Editing a nanobody against a bacterial DUF3143 domain-containing protein

The target, a DUF3143 domain-containing protein: MSILPADTPLYNHPLPQIEQWLKDQGCQQDETQRHCWRVQRPDWQAELWLDTEQIVVRYREAGDNQQDIQRSFKYSLSREDIEQAVFSGP

The starting nanobody (both chains are numbered sequentially): QVQLQESGGGLVQAGGSLRLSCAASGFTFRIVMMGWYRQAPGKEREFVAAIYSRGLTEYADSVKGRFTISRDNAKNTVYLQMNSLKPEDTAVYYCAAAPKRRGRYTRYWGQGTQVTVSS

Here is the predicted structure of the unmutated complex.
């Protein structure tokens, strides 16, 4: 498996490499909604949705009155930029 | 050790402008995404803007067109130019970075700088 450099845009990565990258970050793929991934950390948890043009991340109960916080990351960002932005938490 | 130090906050009239600066040290600045967050009284800290290592930027919807984030890799400094300020922008503004250290991302914050927008 040829792994693309982390400093290349995410849209250049084949889907299997994106999925392996999410698994390496500790994410688990939803069994029925295949574009939905979940991650649990000691102090936060999130859903990641692989939409057509972006990753949508919903940090559960991280906002005011325990509301979810949602952020979106365009696939034009590099894998390392998205990794840093998403997995550092809400 | 990671250090982030904001400056440039203050009191300004609605419609006015301020420029925040954040000096960073303790990590390889040019490869780390930098961001600004803000926290109003009684609210959770919320995202404002980010600038990625290659210069791409992202903004919260509430500040698009009014705020501009930029970085100077030679000075290890990130900036937030805030124009057309509104009372709703009143908050403590925090510089943020999450360098990868020992295989982990740890979010570091500056001390914050108060921005108060009077009507």
């Amino acid at each position: 498996m040829s792994i693309l450099p982390a400093d290349t845009p995410l849209y250049n990565h084949p889907l299997p490499q994106i999925e392996q990258w999410l698994k390496d970050q500790g994410c688990q793929q939803d069994e029925t909604q295949r574009h939905c991934w979940r991650v649990q950390r000691p102090d936060w948890q999130a859903e990641l949705w692989l939409d057509t043009e972006q990753i949508v991340v919903r940090y559960r109960e991280a906002g005011d009155n325990q509301q979810d916080i949602q952020r979106s990351f365009k696939y034009s960002l590099s894998r390392e930029d998205i990794e840093q932005a998403v997995f550092s938490g809400p | 050790q990671v250090q982030l130090q904001e400056s440039g906050g203050g009191l300004v009239q609605a419609g006015g402008s301020l420029r925040l600066s954040c000096a960073a040290s303790g990590f390889t600045f040019r490869i780390v995404m930098m961001g600004w967050y803000r926290q109003a009284p009684g609210k959770e800290r919320e995202f404002v803007a980010a600038i990625y290592s290659r210069g791409l930027t992202e903004y919260a919807d509430s500040v698009k067109g009014r705020f501009t984030i930029s970085r100077d890799n030679a000075k290890n400094t990130v900036y937030l130019q805030m124009n057309s300020l509104k009372p709703e922008d009143t908050a403590v503004y925090y510089c943020a970075a999450a360098p990868k250290r020992r295989g982990r991302y740890t979010r570091y914050w500056g001390q914050g700088t108060q921005v108060t927008v009077s009507s």

All structures and outcomes here come from computational predictions of the interface, not from measurements.

Round 1 tries Tyr105His/Arg107Phe, and the variant is predicted to bind far worse. In the starting CDR3, Tyr105 hydrogen-bonds to target Glu83, and Arg107 to target Ser88 and the backbone of Gly89 and Pro90. Histidine is shorter and phenylalanine's ring cannot donate hydrogen bonds, which may be why no reliable pose emerges. The starting design remains the incumbent.

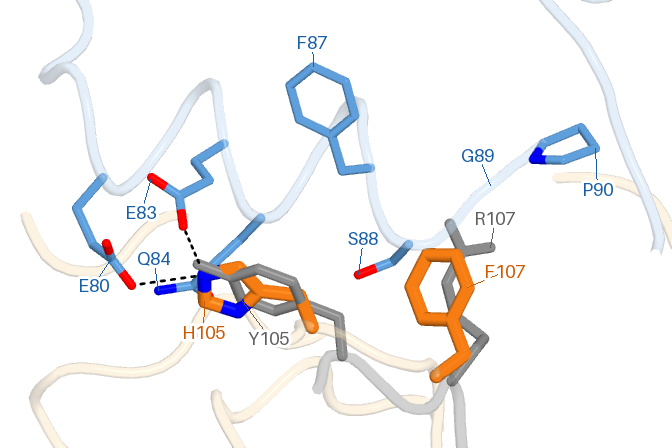
Tyr105His/Arg107Phe near target Glu83 and Ser88, with old side chains gray, new ones orange and target residues blue. Only one of the repeated predictions is pictured each time, with dashes for its possible hydrogen bonds; a bond that most other predictions lack is treated as absent in the text.

In round 2, Glu58Leu/Arg101Leu leaves predicted binding about as before. In CDR2, Glu58 only grazes target Leu77, whereas leucine rests against target Arg71. CDR3 position 101 has no lasting contact either way. Gains and losses elsewhere may cancel, and neither edit is kept.

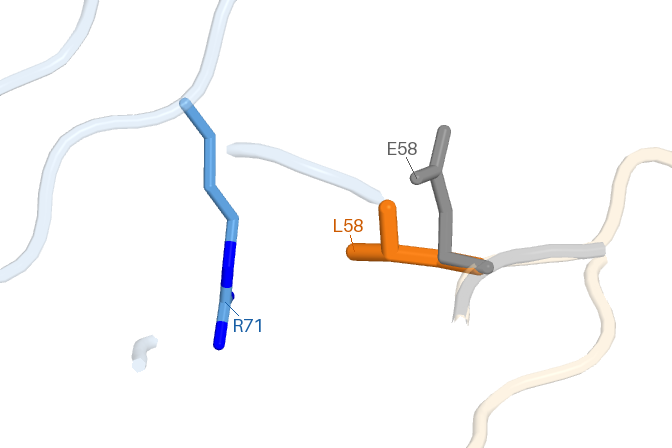
Glu58Leu beside target Arg71.

With Val32Ile/Tyr52Arg in round 3, the target is expected to find the binder a far looser partner. Val32 in CDR1 just brushes target Gln84, while Tyr52 in CDR2 lies against target Leu77 and Asp81. The variant cannot be placed with confidence; a flexible, charged chain may substitute poorly for the ring.

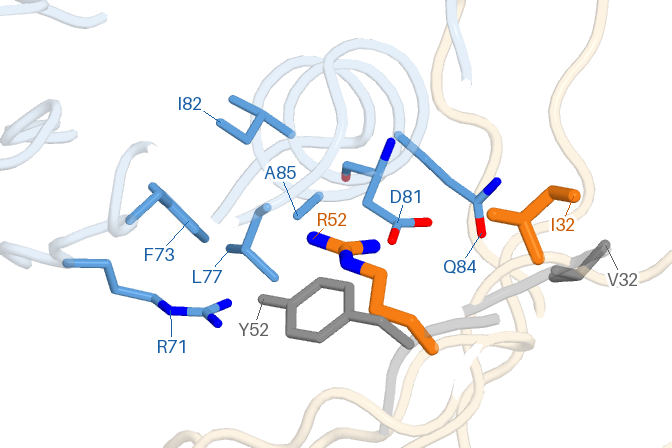
Val32Ile/Tyr52Arg on the incumbent's pose, near target Leu77, Asp81 and Gln84.

Round 4 brings Met33Tyr/Arg107Asn, whose computed effect is strongly negative. Met33 in CDR1 touches target Ala85 and has a backbone hydrogen bond with target Gln84. Tyrosine adds bulk there, and asparagine probably lacks Arg107's reach to the end of the target chain. No dependable complex results.

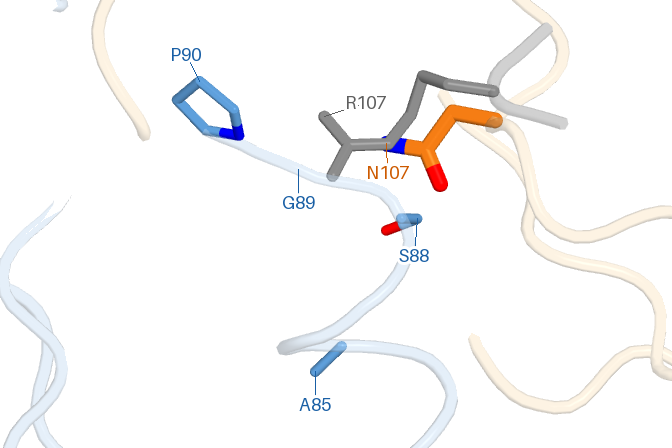
Arg107Asn on the incumbent's pose, near target Ser88, Gly89 and Pro90.

Round 5, Tyr52Lys/Tyr105Arg, gives a large loss in predicted affinity. The tyrosines contact target Asp81 and Glu83 respectively, so positive replacements look complementary. Yet the pose becomes uncertain, suggesting that charge cannot make up for ring packing.

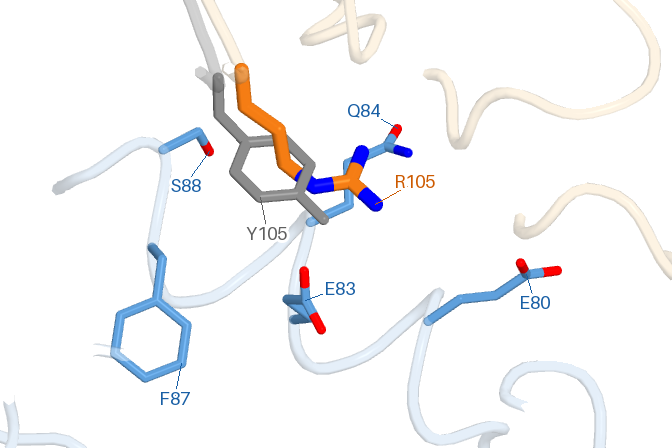
Tyr105Arg on the incumbent's pose, near target Glu83 and Gln84.

Tyr52Lys/Arg107Lys, in round 6, is worth a look because it badly impairs modelled binding while keeping the charge at binder position 107. Lysine lacks arginine's broad hydrogen-bonding group for the target backbone, but losing the Tyr52 ring could equally explain the unresolved pose.

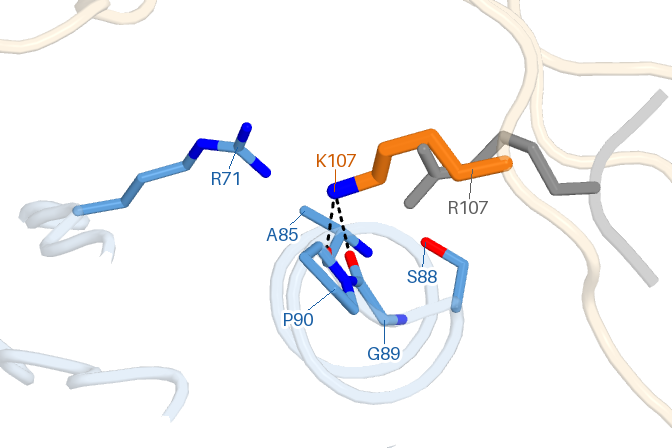
Arg107Lys near target Ser88, Gly89 and Pro90.

The Arg54Tyr/Tyr105His variant of round 7 is dropped, being predicted to bind far worse. It removes the charge behind a CDR2 salt bridge to target Asp7, along with the tyrosine that bonds to target Glu83. Either could be why it finds no convincing position.

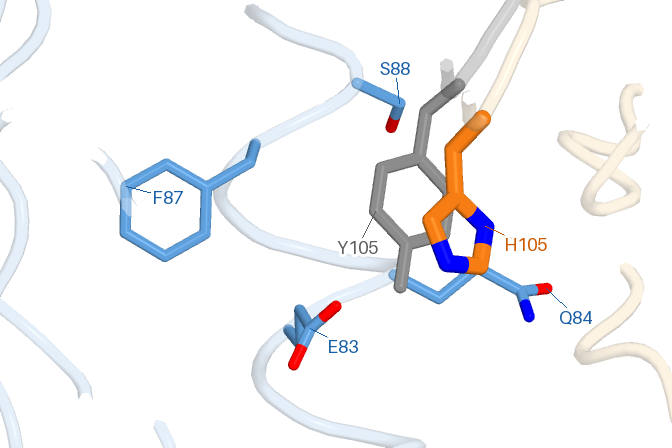
Tyr105His on the incumbent's pose, near target Glu83 and Phe87.

In round 8, Ala98Val/Pro99Glu makes the binder stick more tightly in the prediction. In CDR3, Ala98 hardly reaches the target, whereas valine packs against target Ser88, plausibly filling a gap. Position 99 has no steady contact before or after, though removing proline may free the loop.

The pose shifts. Binder Arg30 gains a salt bridge to target Glu80, Val32 settles against target Gln84, and framework Tyr37 hydrogen-bonds to the backbone of target Pro90, while binder Met33 and Lys43 lose contacts. This variant becomes the incumbent.

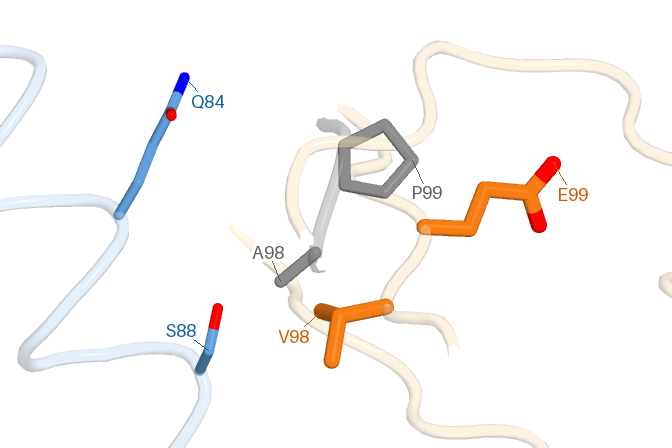
Ala98Val/Pro99Glu near target Gln84 and Ser88.

If Val98Ile/Tyr105Ile is added, as in round 9, the target meets a far looser predicted partner, with no trustworthy pose. Tyr105 in the incumbent bonds to target Glu83 and leans on target Phe87, and isoleucine offers neither hydroxyl nor ring. The larger Ile98 might also crowd target Ser88.

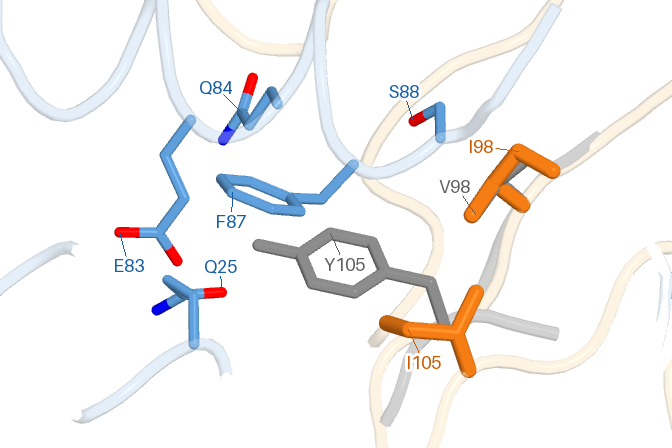
Val98Ile/Tyr105Ile on the incumbent's pose, near target Glu83, Phe87 and Ser88.

The effect of Tyr52His/Arg107Leu in round 10 is computed to be sharply negative. Tyr52 now covers target Gln84 and Ala85, where histidine offers a smaller, more polar ring. Leucine cannot reproduce Arg107's hydrogen bonds to the target backbone at Ser88 and Gly89. The variant's placement is unclear.

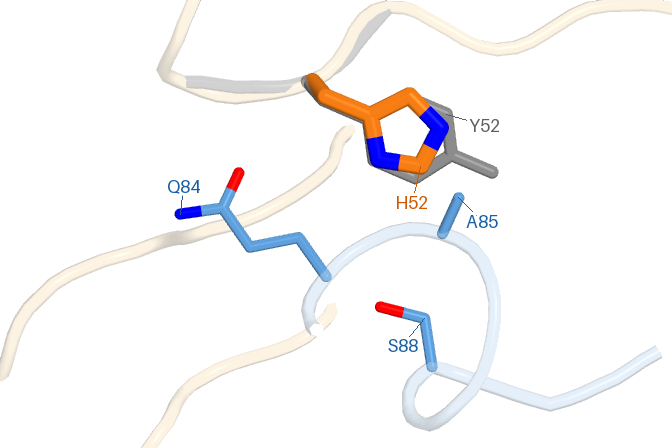
Tyr52His on the incumbent's pose, near target Gln84 and Ala85.

Round 11, Arg30Tyr/Val32Leu in CDR1, shows a large loss in modelled affinity. Tyr30 gives up the salt bridge to target Glu80, but binder Arg54 gains one to that residue, and Leu32 still meets target Gln84. These contacts do not explain so large a fall.

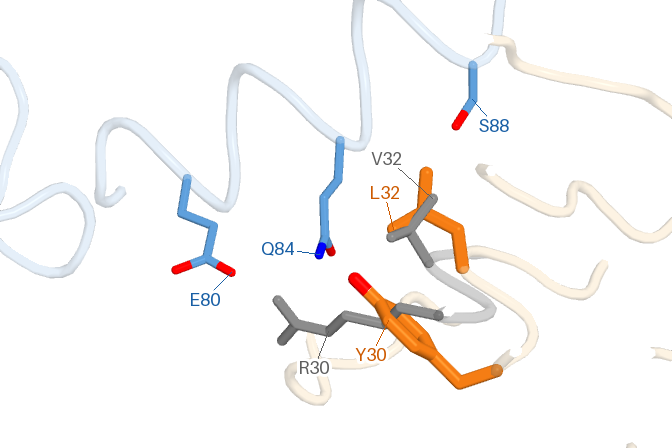
Arg30Tyr/Val32Leu near target Glu80 and Gln84.

Phe29Ser/Tyr105Ile, in round 12, severely impairs predicted binding and leaves the pose in doubt. Isoleucine again replaces the tyrosine that engages target Glu83 and Phe87. Phe29 makes no stable target contact, but it may support CDR1 from within, as a small serine could not.

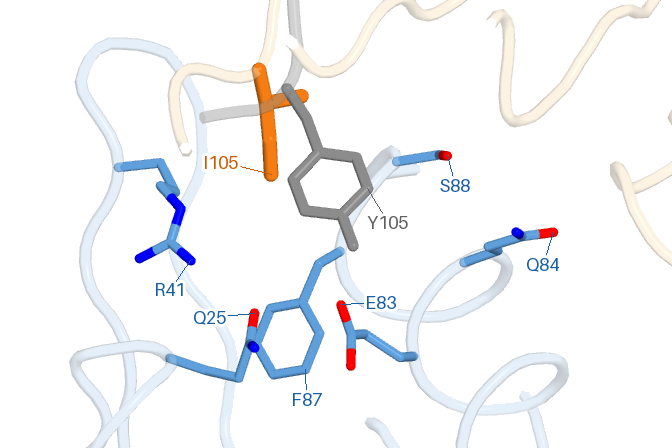
Tyr105Ile on the incumbent's pose, near target Glu83 and Phe87.

The Val32Pro/Tyr105Arg variant of round 13 is discarded, as it is expected to bind far worse. Proline may distort CDR1 where valine meets target Gln84, and arginine may fit target Phe87 less well than tyrosine does. No reliable structure separates these possibilities.

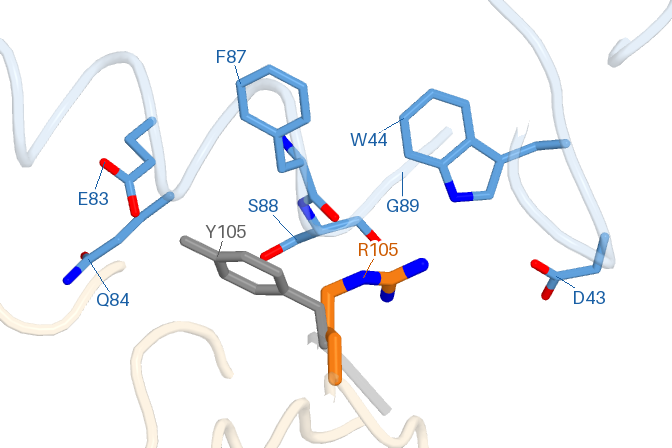
Tyr105Arg on the incumbent's pose, near target Glu83 and Phe87.

In round 14, Tyr52Lys/Arg54Tyr makes the binder stick far less tightly in the model, with no settled pose. The incumbent's Arg54 lies among target Asp7, Glu80 and Asp81, forming a salt bridge with Asp81. A neutral ring probably suits that acidic patch poorly, as lysine may the surface around target Ala85.

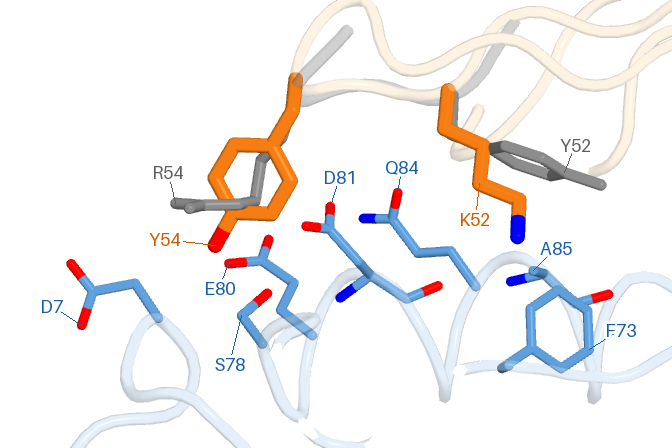
Tyr52Lys/Arg54Tyr on the incumbent's pose, near target Asp7, Glu80, Asp81 and Ala85.

With Arg30Glu/Glu58Leu in round 15, the binder is predicted to be a tighter partner. Position 30 loses its salt bridge to target Glu80 and only skims target Gln84, while binder Arg54 picks up a bridge to Glu80. Leu58 trades a salt bridge with target Arg71 for packing against it, and Arg107 gains a bond to the backbone of target Pro90.

Removing Arg30 may leave the acidic patch to Arg54, although a similar handover accompanies a loss in round 11. Glu58Leu appears without benefit in round 2, but in another background, so neither edit earns sole credit. Both pass into the new incumbent.

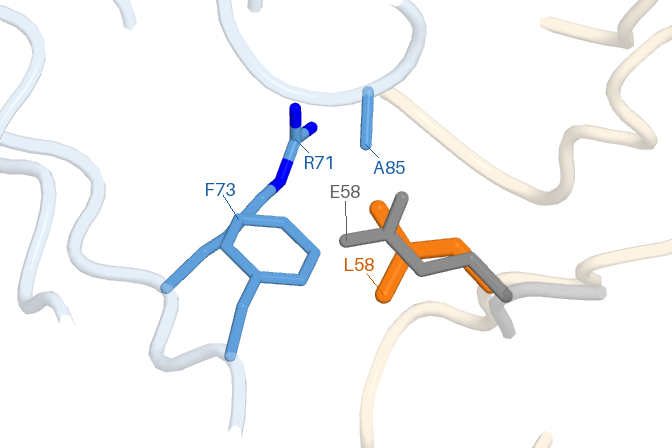
Glu58Leu near target Arg71 and Phe73.

Round 16 applies Val98Ala/Glu99Pro, and its predicted effect is strongly negative. Alanine scarcely reaches target Ser88, and position 99 still has no steady partner. Binder Val32 loses its packing on target Gln84, and Arg54 its bridge to target Glu80. This reversal of round 8 supports the value of that pair without separating its members.

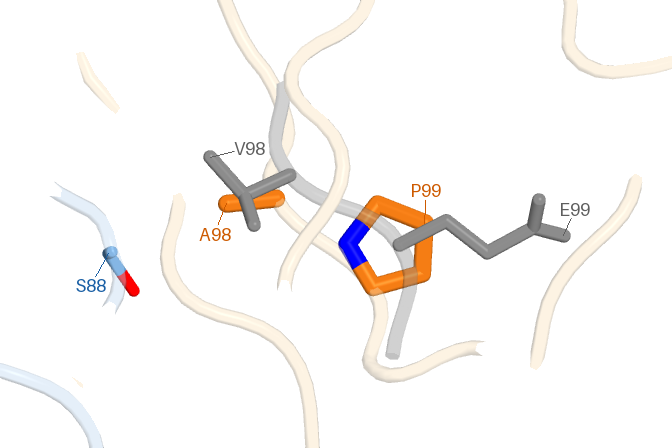
Val98Ala/Glu99Pro near target Ser88.

Round 17, Tyr52Leu/Arg54Lys, yields about no change in computed affinity. Leu52 keeps the packing on target Gln84 and Ala85 and adds Asp81, while Lys54 retains the bridge to target Glu80 but not Asp81. Hydrophobic bulk at 52 and positive charge at 54 thus seem sufficient. The incumbent stays.

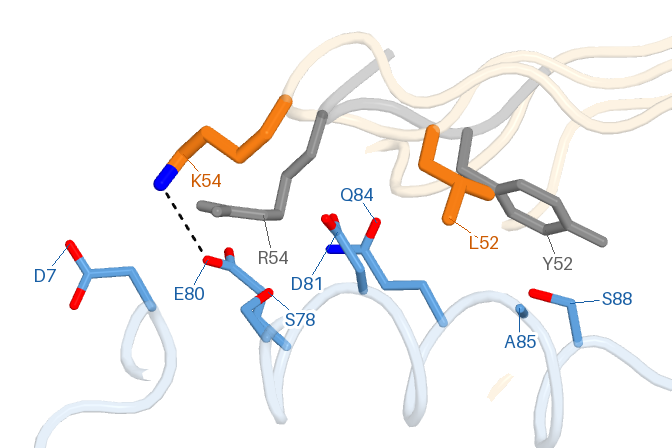
Tyr52Leu/Arg54Lys near target Glu80, Asp81, Gln84 and Ala85.

Glu30Leu/Met33Gln, in round 18, deserves a look because it weakens predicted binding although both CDR1 positions make little contact before or after. The cost may be indirect, since Tyr105 loses its hydrogen bond to target Glu83 and Arg107 its bond to target Pro90. Neither edit is kept.

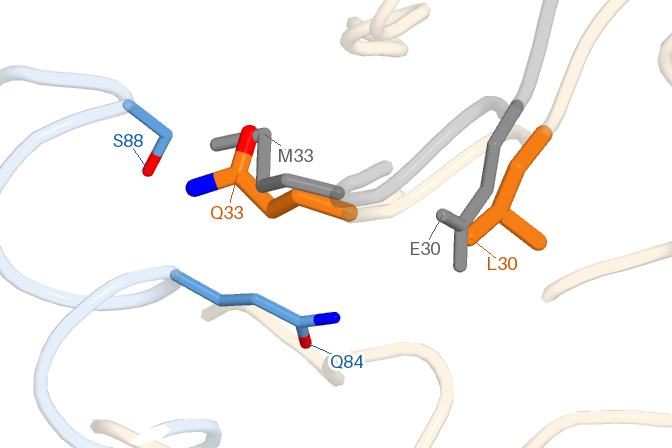
Glu30Leu/Met33Gln near target Gln84 and Ser88.

The best design overall carries Arg30Glu/Glu58Leu/Ala98Val/Pro99Glu and is predicted, with a confident interface, to bind far better than the start: QVQLQESGGGLVQAGGSLRLSCAASGFTFEIVMMGWYRQAPGKEREFVAAIYSRGLTLYADSVKGRFTISRDNAKNTVYLQMNSLKPEDTAVYYCAAVEKRRGRYTRYWGQGTQVTVSS

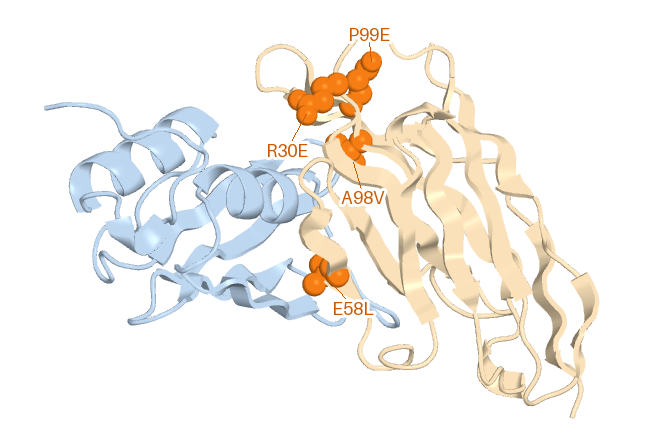
The final complex, with the target pale blue, the binder pale orange and changed side chains as orange spheres.

The predictions favor a binder that covers the target's helical stretch from Glu80 to Ser88 and holds the chain end beyond it. Positive side chains at binder positions 54 and 100 answer target Glu80, Asp81 and Glu83. Tyr105 offers a hydroxyl to target Glu83 and a ring to Phe87, while binder Arg107 and Tyr37 hydrogen-bond to the target's terminal backbone. Framework Lys43 and Glu44 engage target Asp64.

For packing, they favor tyrosine or leucine at binder position 52, Val32 against target Gln84, Val98 (introduced with Glu99) against target Ser88, and Leu58 (introduced with Glu30) against target Arg71. They argue against positive charge at 52, tyrosine at 54, restoring Ala98 with Pro99, and replacing Val32, Tyr105 or Arg107. Because every edit is tested in a pair, these preferences for single positions remain inferences.